Sequence edits in a nanobody modelled against a DNA repair methyltransferase

The binder covers a surface of helices and adjoining loops, including the C-terminal end, of methylated-DNA--[protein]-cysteine S-methyltransferase from Dolosicoccus paucivorans. All structures and binding effects described here come from computation, not measurement.

Target sequence: MDRLYYETFNSPIGALYAVASHTHLYYLQPVEYSEDALYIQKLQRYQGEIRQQTTPLFLTLQRQLDDYFQQKRQRFSIPLKGVGTDFQRQVWHALTHVEYGQRSSYKQIAQQVGRPKAYQAVGSAIGKKPILILQPCHRILPLNGTLSGFSAGVQRKEYLLTLESII

Starting nanobody (VHH): QVQLVESGGGLVQAGGSLRLSCAASGFTSAPYVTHWYRQAPGKEREWVAAINSNGNSTHYADSVKGRFTISRDNAKNTVYLQMNSLKPEDTAVYYCNVRVLLGGAGISSYWGQGTQVTVSA

Here is the predicted structure of the unmutated complex.
Amino acid sequence: MDRLYYETFNSPIGALYAVASHTHLYYLQPVEYSEDALYIQKLQRYQGEIRQQTTPLFLTLQRQLDDYFQQKRQRFSIPLKGVGTDFQRQVWHALTHVEYGQRSSYKQIAQQVGRPKAYQAVGSAIGKKPILILQPCHRILPLNGTLSGFSAGVQRKEYLLTLESII
Amino acid sequence: QVQLVESGGGLVQAGGSLRLSCAASGFTSAPYVTHWYRQAPGKEREWVAAINSNGNSTHYADSVKGRFTISRDNAKNTVYLQMNSLKPEDTAVYYCNVRVLLGGAGISSYWGQGTQVTVSA
């Protein structure tokens, strides 16, 4: 049984709150979106109190995020673990296959998870992804190209897309 | 403050080549992305290509893929657009755009004055 820890990181898109075991990252979101999140409460029910501790995983995550924001890194190597329904986990896994600098759509994700007509359910699952950036929902754009439907805010979505040269 | 000057435009026959340059001054240490856009008379400005500040990420519009190559020379703070197999529909004013990535999710956008490319049949 792996205990969970938390750490905060500064970033160009604001302070980020992370939750991880020694081996897997479970959560990464802006701090203002995580204080009373139902997802954090779910993690606490399964694993008990989440204590602050700087771990080797958090040190690695910090370096990879710093490199990503400086355009020195396009891929992350940190193992991810999402707590959710089978459908949510399938959608979150499909997100990780959308490569840096490329875009995809709700339709393409729905096709990848074998539910080609489930656009609203896919959109809901994408909005609930626990791990910002590493589950790259910012790369999911509607066909008309509008910047909407991003849980961390449209300004952050535009920033990440610009960083990756997608827009 | 970043300032951009495009050059290298001109008149060329279909099938020919041109190399555009975008020289930057007012250098910044922040990460940024350089884009080429173009605008034909009476049409909306359209995106052509992008390159990030270290050159390890490049992207192209479908209409130019395989014919145009974006590159950079960091010693000169200059981005190039090599345009091969030019077609009359490539005729446009070509603009350089730099987007600088700032803290607080901020983006600053800078444009050059444009350089005319004319491709005759």

Residues are numbered sequentially along each chain, without an antibody scheme. Initially, the binder's CDR1 and CDR2 lie near target Q71 and S165, while CDR3 runs from target P12 along the helix containing Y159. Each trial edits the best design so far, called the parent sequence.

Trial 1. Y32N/N54D/R99G alters all three CDRs. Binder Y32 and N54 hydrogen-bond with target Q71, while R99 rests on target T162 and bonds to the I167 backbone. Carrying these edits, the binder is predicted to bind far worse than the parent sequence. No reliable pose emerges. Removing the arginine side chain may contribute, but the edits cannot be separated.

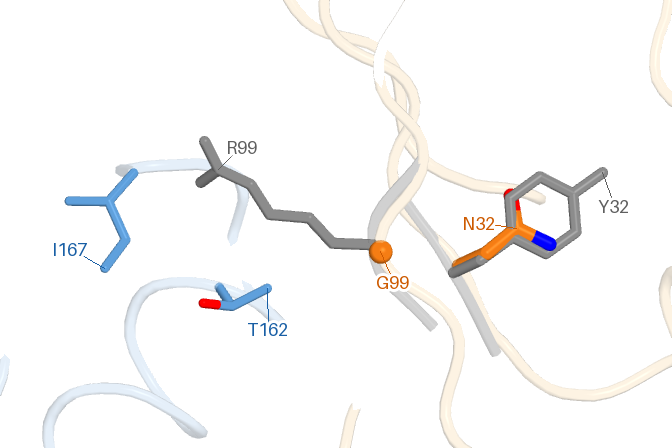
R99G and Y32N overlaid on the parent pose near target T162 and I167, with old side chains gray, new ones orange and target residues blue. Throughout, dashed lines are the polar contacts of just the one model drawn; the text follows the consensus of the predictions, so the two can differ.

Trial 2. L101I changes a CDR3 leucine that sits against target Y159, T162 and L163. Binding is expected to decrease sharply. The variant's placement is uncertain. Because isoleucine is similarly hydrophobic but branches closer to the backbone, the site probably selects for shape.

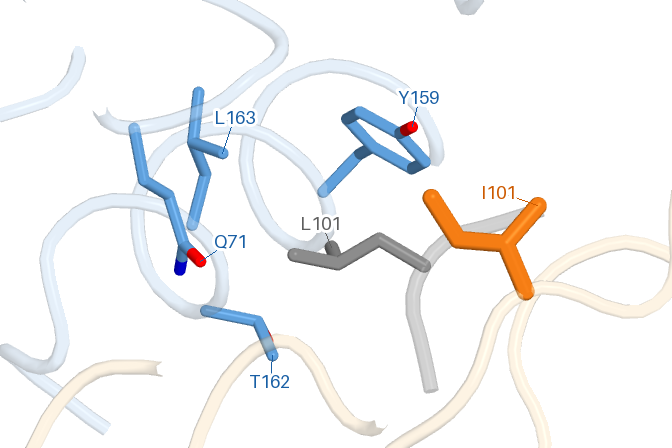
L101I overlaid on the parent pose, with target Y159, T162 and L163.

Trial 3. H35F/G103D/I107H replaces binder H35, which bonds to the backbone of target I167; G103, which grazes target P12; and I107, which lies on target E158, Y159 and T162. The combination likely weakens binding greatly. No dependable complex is obtained. Phenylalanine cannot form the histidine's hydrogen bond, and CDR3 becomes more polar, but neither explanation is isolated.

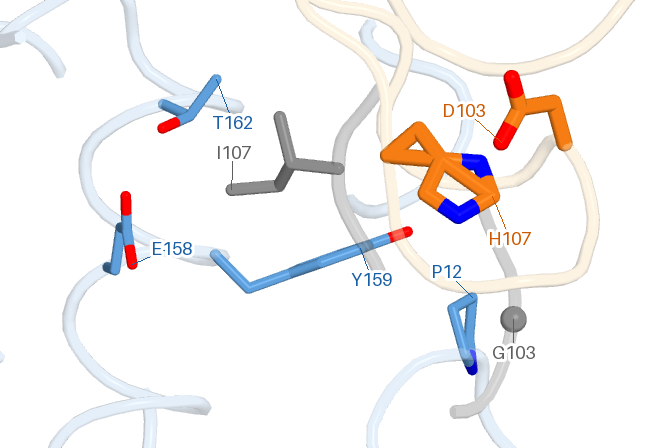
I107H and G103D overlaid on the parent pose, with target P12, E158, Y159 and T162.

Trial 4. N54Y replaces the CDR2 asparagine that bonds to the backbone of target Q71. In the model, this mutant is an improvement, and it becomes the parent sequence. Y54 packs against target Q71 and K72. Binder S53 gains a backbone hydrogen bond to Q71, while H59 loses its bond to the target E164 backbone. Covering the aliphatic parts of these target side chains may be worth more than the original polar contact.

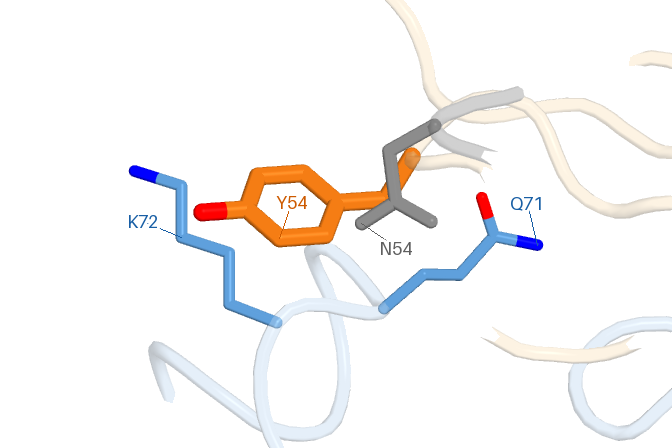
N54Y beside target Q71 and K72.

Trial 5. Y32T changes a CDR1 residue that reaches target Q71 through its own backbone. The edit is expected to leave the complex about as stable, and the parent sequence is kept. T32 preserves the hydrogen bond, suggesting that the aromatic ring is not essential to it.

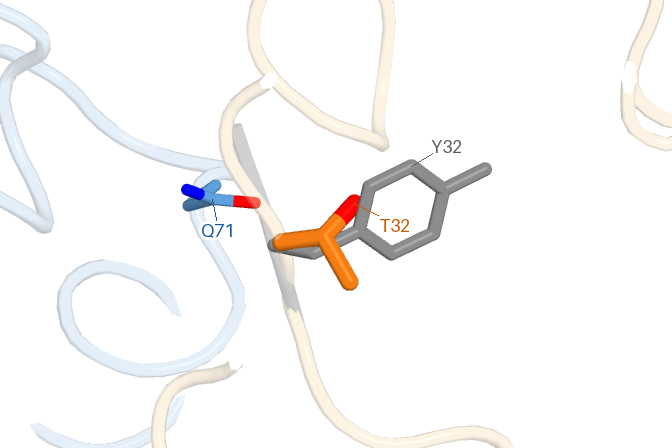
Y32T beside target Q71.

Trial 6. S29A/P31M/A105G edits CDR1 and CDR3. Binder S29 brushes target Q70, P31 rests on Q71, and A105 packs against I13, Q155 and Y159 while its backbone bonds to P12 and Q155. The edits render the binder much weaker in predicted binding. A29 has no stable contact, M31 reaches Q70 and Q71, and G105 keeps the backbone bonds but loses the packing. Binder G104 loses its bond to Q155, although H59 gains bonds to the target G101 and E164 backbones. Losing the alanine methyl group is one plausible cause, and losing proline's rigidity is another.

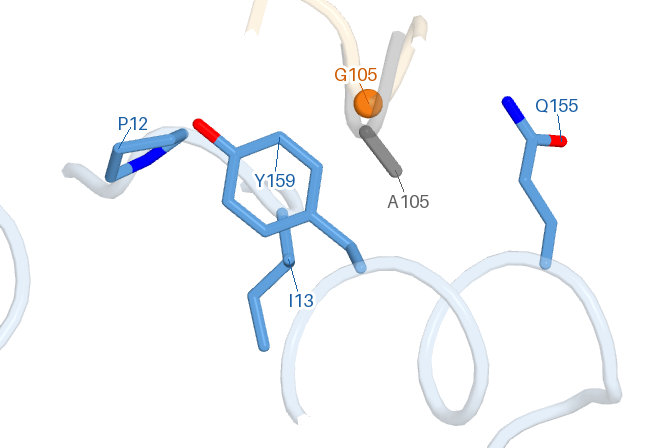
A105G with target P12, I13, Q155 and Y159.

Trial 7. S57A/H59E/G104N spans CDR2 and CDR3. Binder S57 lightly touches target Q74, Y100, E164 and S165; H59 lies against target G101 and S165; and G104 makes backbone bonds to P12 and Q155. Carrying these edits, the binder is predicted to bind far worse. Its pose is unresolved. A glutamate near target E164 could be repelled, though no edit is tested alone.

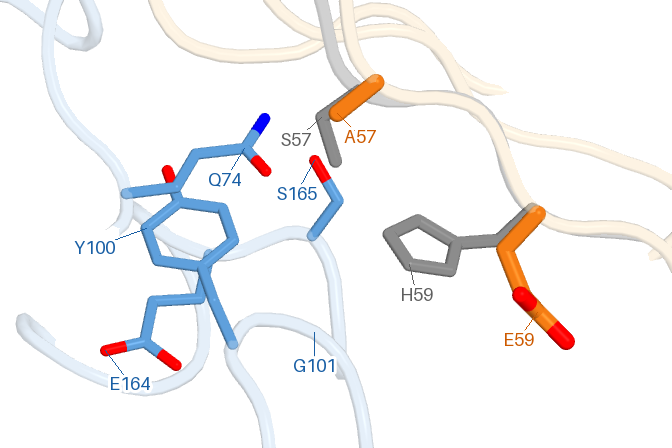
H59E and S57A overlaid on the parent pose, with target Q74, Y100, G101, E164 and S165.

Trial 8. Y54K replaces the CDR2 ring lying on target Q71 and K72. Binding is expected to fall steeply. The model finds no convincing placement. Lysine brings a positive charge close to target K72, which may explain the loss.

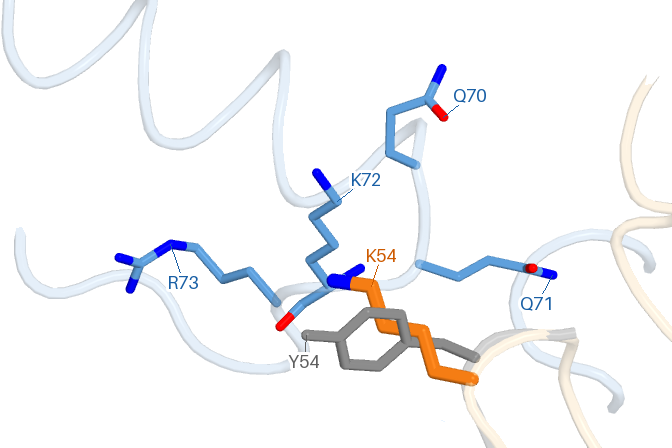
Y54K overlaid on the parent pose, with target Q70, Q71, K72 and R73.

Trial 9. I107L changes the CDR3 residue seated on target E158, Y159 and T162. The edit likely weakens binding severely. No trustworthy pose results. As at binder position 101, exchanging isomers is costly, which suggests that branching matters against this helix.

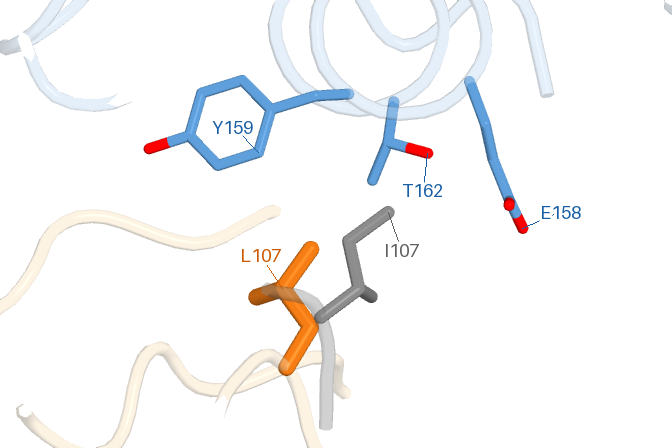
I107L overlaid on the parent pose, with target E158, Y159 and T162.

Trial 10. V33S replaces a CDR1 valine that packs against target S165. In the model, this mutant is a large step backward. S33 only skims target T162, the binder shifts, and binder N52, S53 and N56 each lose an interaction with target Q71. The valine's nonpolar bulk may hold CDR2 in register.

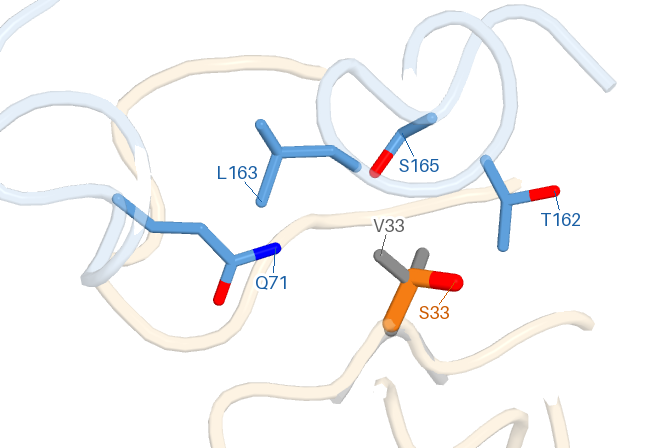
V33S with target Q71, T162, L163 and S165.

Trial 11. V33P/L102K/G104R changes the same valine and two CDR3 residues: L102, whose backbone bonds to target Y159, and G104, whose backbone bonds to P12 and Q155. The edits are expected to weaken the complex greatly. The binder cannot be placed with confidence. Proline may distort the backbone, and the added positive charges may be unfavorable near target R156, but their contributions are unknown.

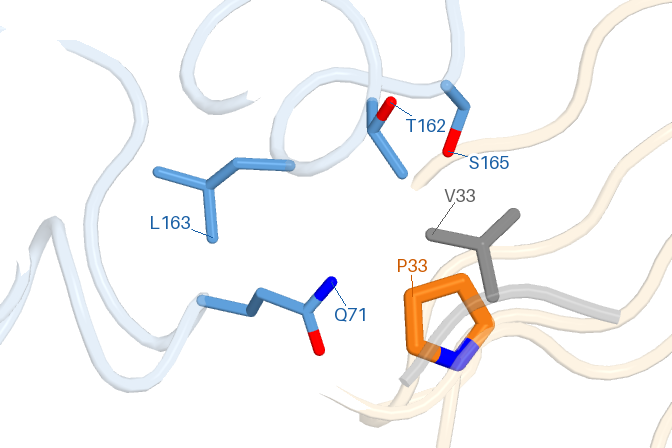
V33P overlaid on the parent pose, with target Q71, T162, L163 and S165.

Trial 12. G103L/G104L/I107L places three leucines in CDR3. In the parent sequence, G103 is marginally in contact with target P12, G104 bonds to P12 and Q155, and I107 covers E158, Y159 and T162. The edits render predicted binding much weaker. L103 only grazes P12 and Y159. L104 keeps the P12 bond and packs against I13, Q155, R156 and Y159, but loses the Q155 bond. L107 retains only E158, and binder H35 loses its bond to target I167. Given trial 9, I107L could account for the decline.

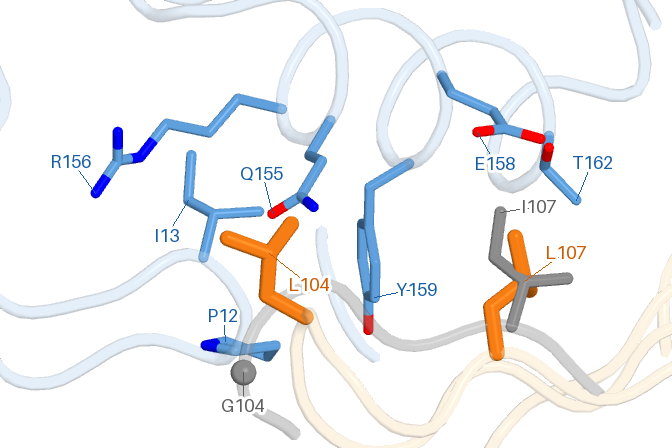
G104L and I107L with target P12, I13, Q155, R156, E158, Y159 and T162.

Trial 13. Y54V/V100I/G104N changes binder Y54, which lies on target Q71 and K72; binder V100, which has no persistent target contact; and G104, with its backbone bonds to P12 and Q155. Carrying these edits, the binder is predicted to bind better, and it becomes the parent sequence. V54 packs against Q71 alone, I100 remains out of steady contact, and N104 keeps the backbone bonds. These contacts do not explain the gain, and no single edit can be credited. The result does suggest that G104N was not the sole problem in trial 7.

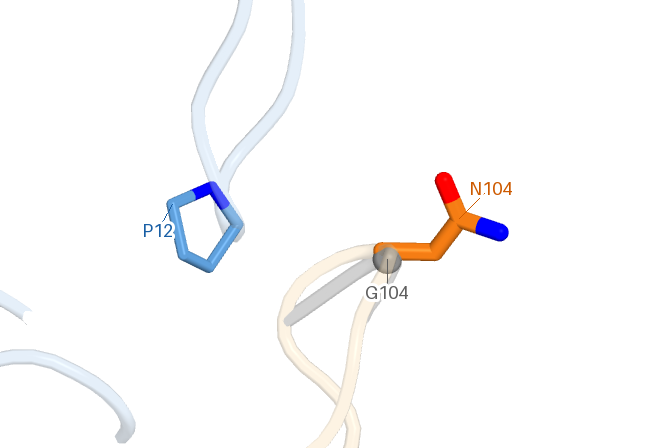
G104N beside target P12.

Trial 14. Y32L revisits the CDR1 residue whose backbone bonds to target Q71. Binding is expected to decrease sharply. No pose is well supported. The known contact does not explain why threonine was tolerated in the earlier parent sequence and leucine is not here; the side chain may influence the loop's conformation.

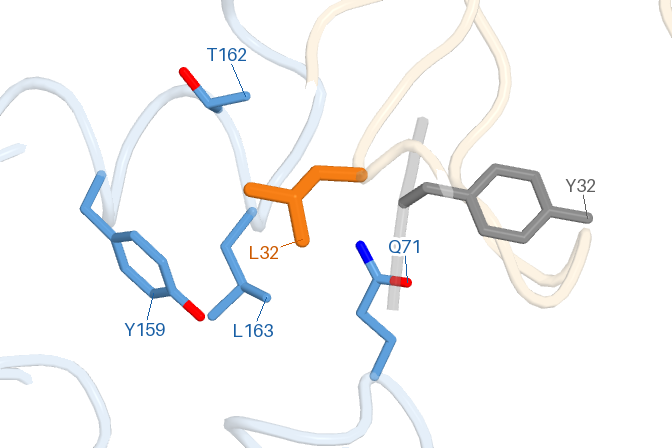
Y32L overlaid on the parent pose, with target Q71, Y159, T162 and L163.

Trial 15. S57T adds a methyl group to a CDR2 serine in slight contact with target Q74, Y100, E164 and S165. The edit likely leaves binding about unchanged, and it is not carried forward. T57 bonds to Q74 and packs against target Y100, while binder N56 loses its side-chain bond to Q74. The gain and loss may cancel.

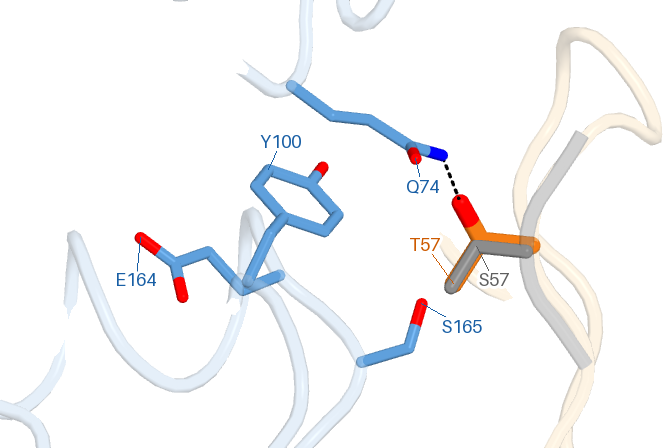
S57T with target Q74, Y100, E164 and S165.

Trial 16. L101Y puts an aromatic residue where CDR3 meets target Y159, T162 and L163. In the model, this mutant is a major setback. It yields no credible pose. Together with L101I, this suggests a site fitted to leucine that accepts neither different branching nor a larger ring.

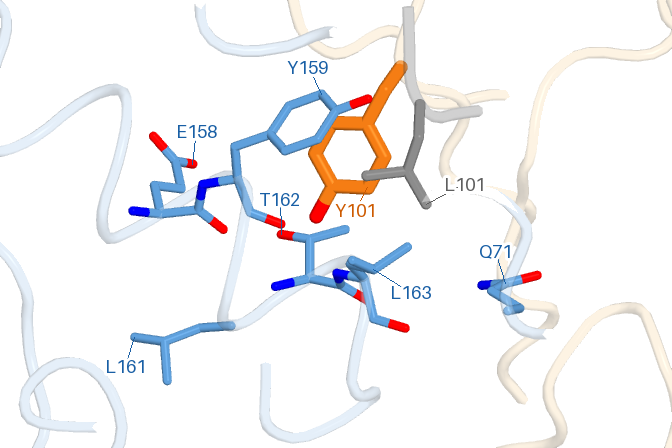
L101Y overlaid on the parent pose, with target Y159, T162, L163 and neighboring residues.

Trial 17. A105I enlarges the CDR3 alanine that contacts target I13, Q155 and Y159 and makes backbone bonds to P12 and Q155. The edit is expected to leave the complex about as stable, so the parent sequence is kept. I105 retains the P12 bond and extends its packing to target R156, but both it and binder N104 lose their backbone bonds to Q155. Extra packing apparently offsets the lost polar contacts.

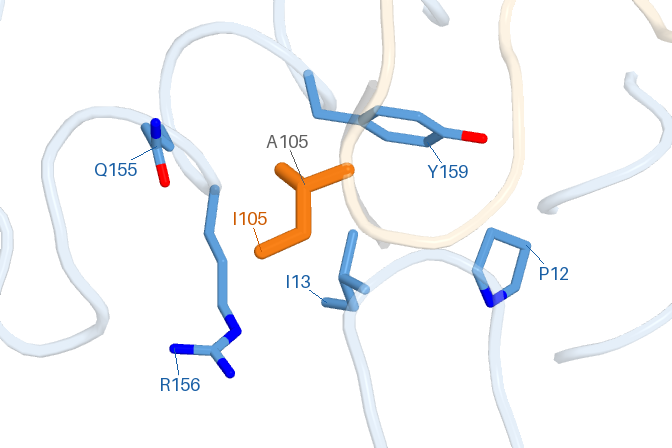
A105I with target P12, I13, Q155, R156 and Y159.

The best design comes from trial 13 and differs from the start by N54V/V100I/G104N. It is predicted to bind far better than the starting nanobody, with a confidently modelled interface.

Final sequence: QVQLVESGGGLVQAGGSLRLSCAASGFTSAPYVTHWYRQAPGKEREWVAAINSVGNSTHYADSVKGRFTISRDNAKNTVYLQMNSLKPEDTAVYYCNVRILLGNAGISSYWGQGTQVTVSA

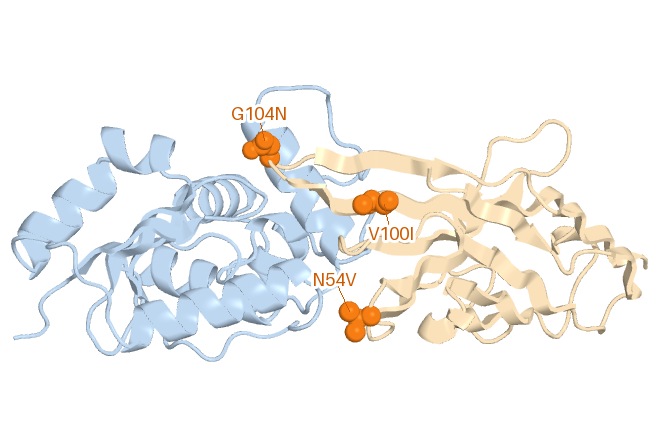
The final complex, with the target pale blue, the binder pale orange and side chains that differ from the start shown as orange spheres.

Against the target helix bearing Y159 and T162, the predictions favor closely fitted aliphatic side chains: leucine at binder position 101 and isoleucine at 107. At the CDR3 tip, they favor backbone hydrogen bonds from positions 104 and 105 to target P12, with alanine or isoleucine at 105 covering target I13, Q155 and Y159.

Around target Q71, they favor an uncharged packing residue, tyrosine or valine, at binder position 54, supported by hydrogen bonds from S53, N56 and the backbone of residue 32, where tyrosine or threonine serves. Serine or threonine suits position 57, and V33 is best retained against target S165. Binder H59 and R99 also contact the target, but were changed only alongside other edits.

The predictions argue against isomer swaps at binder positions 101 and 107, tyrosine at 101, lysine at 54, serine at 33 and leucine at 32.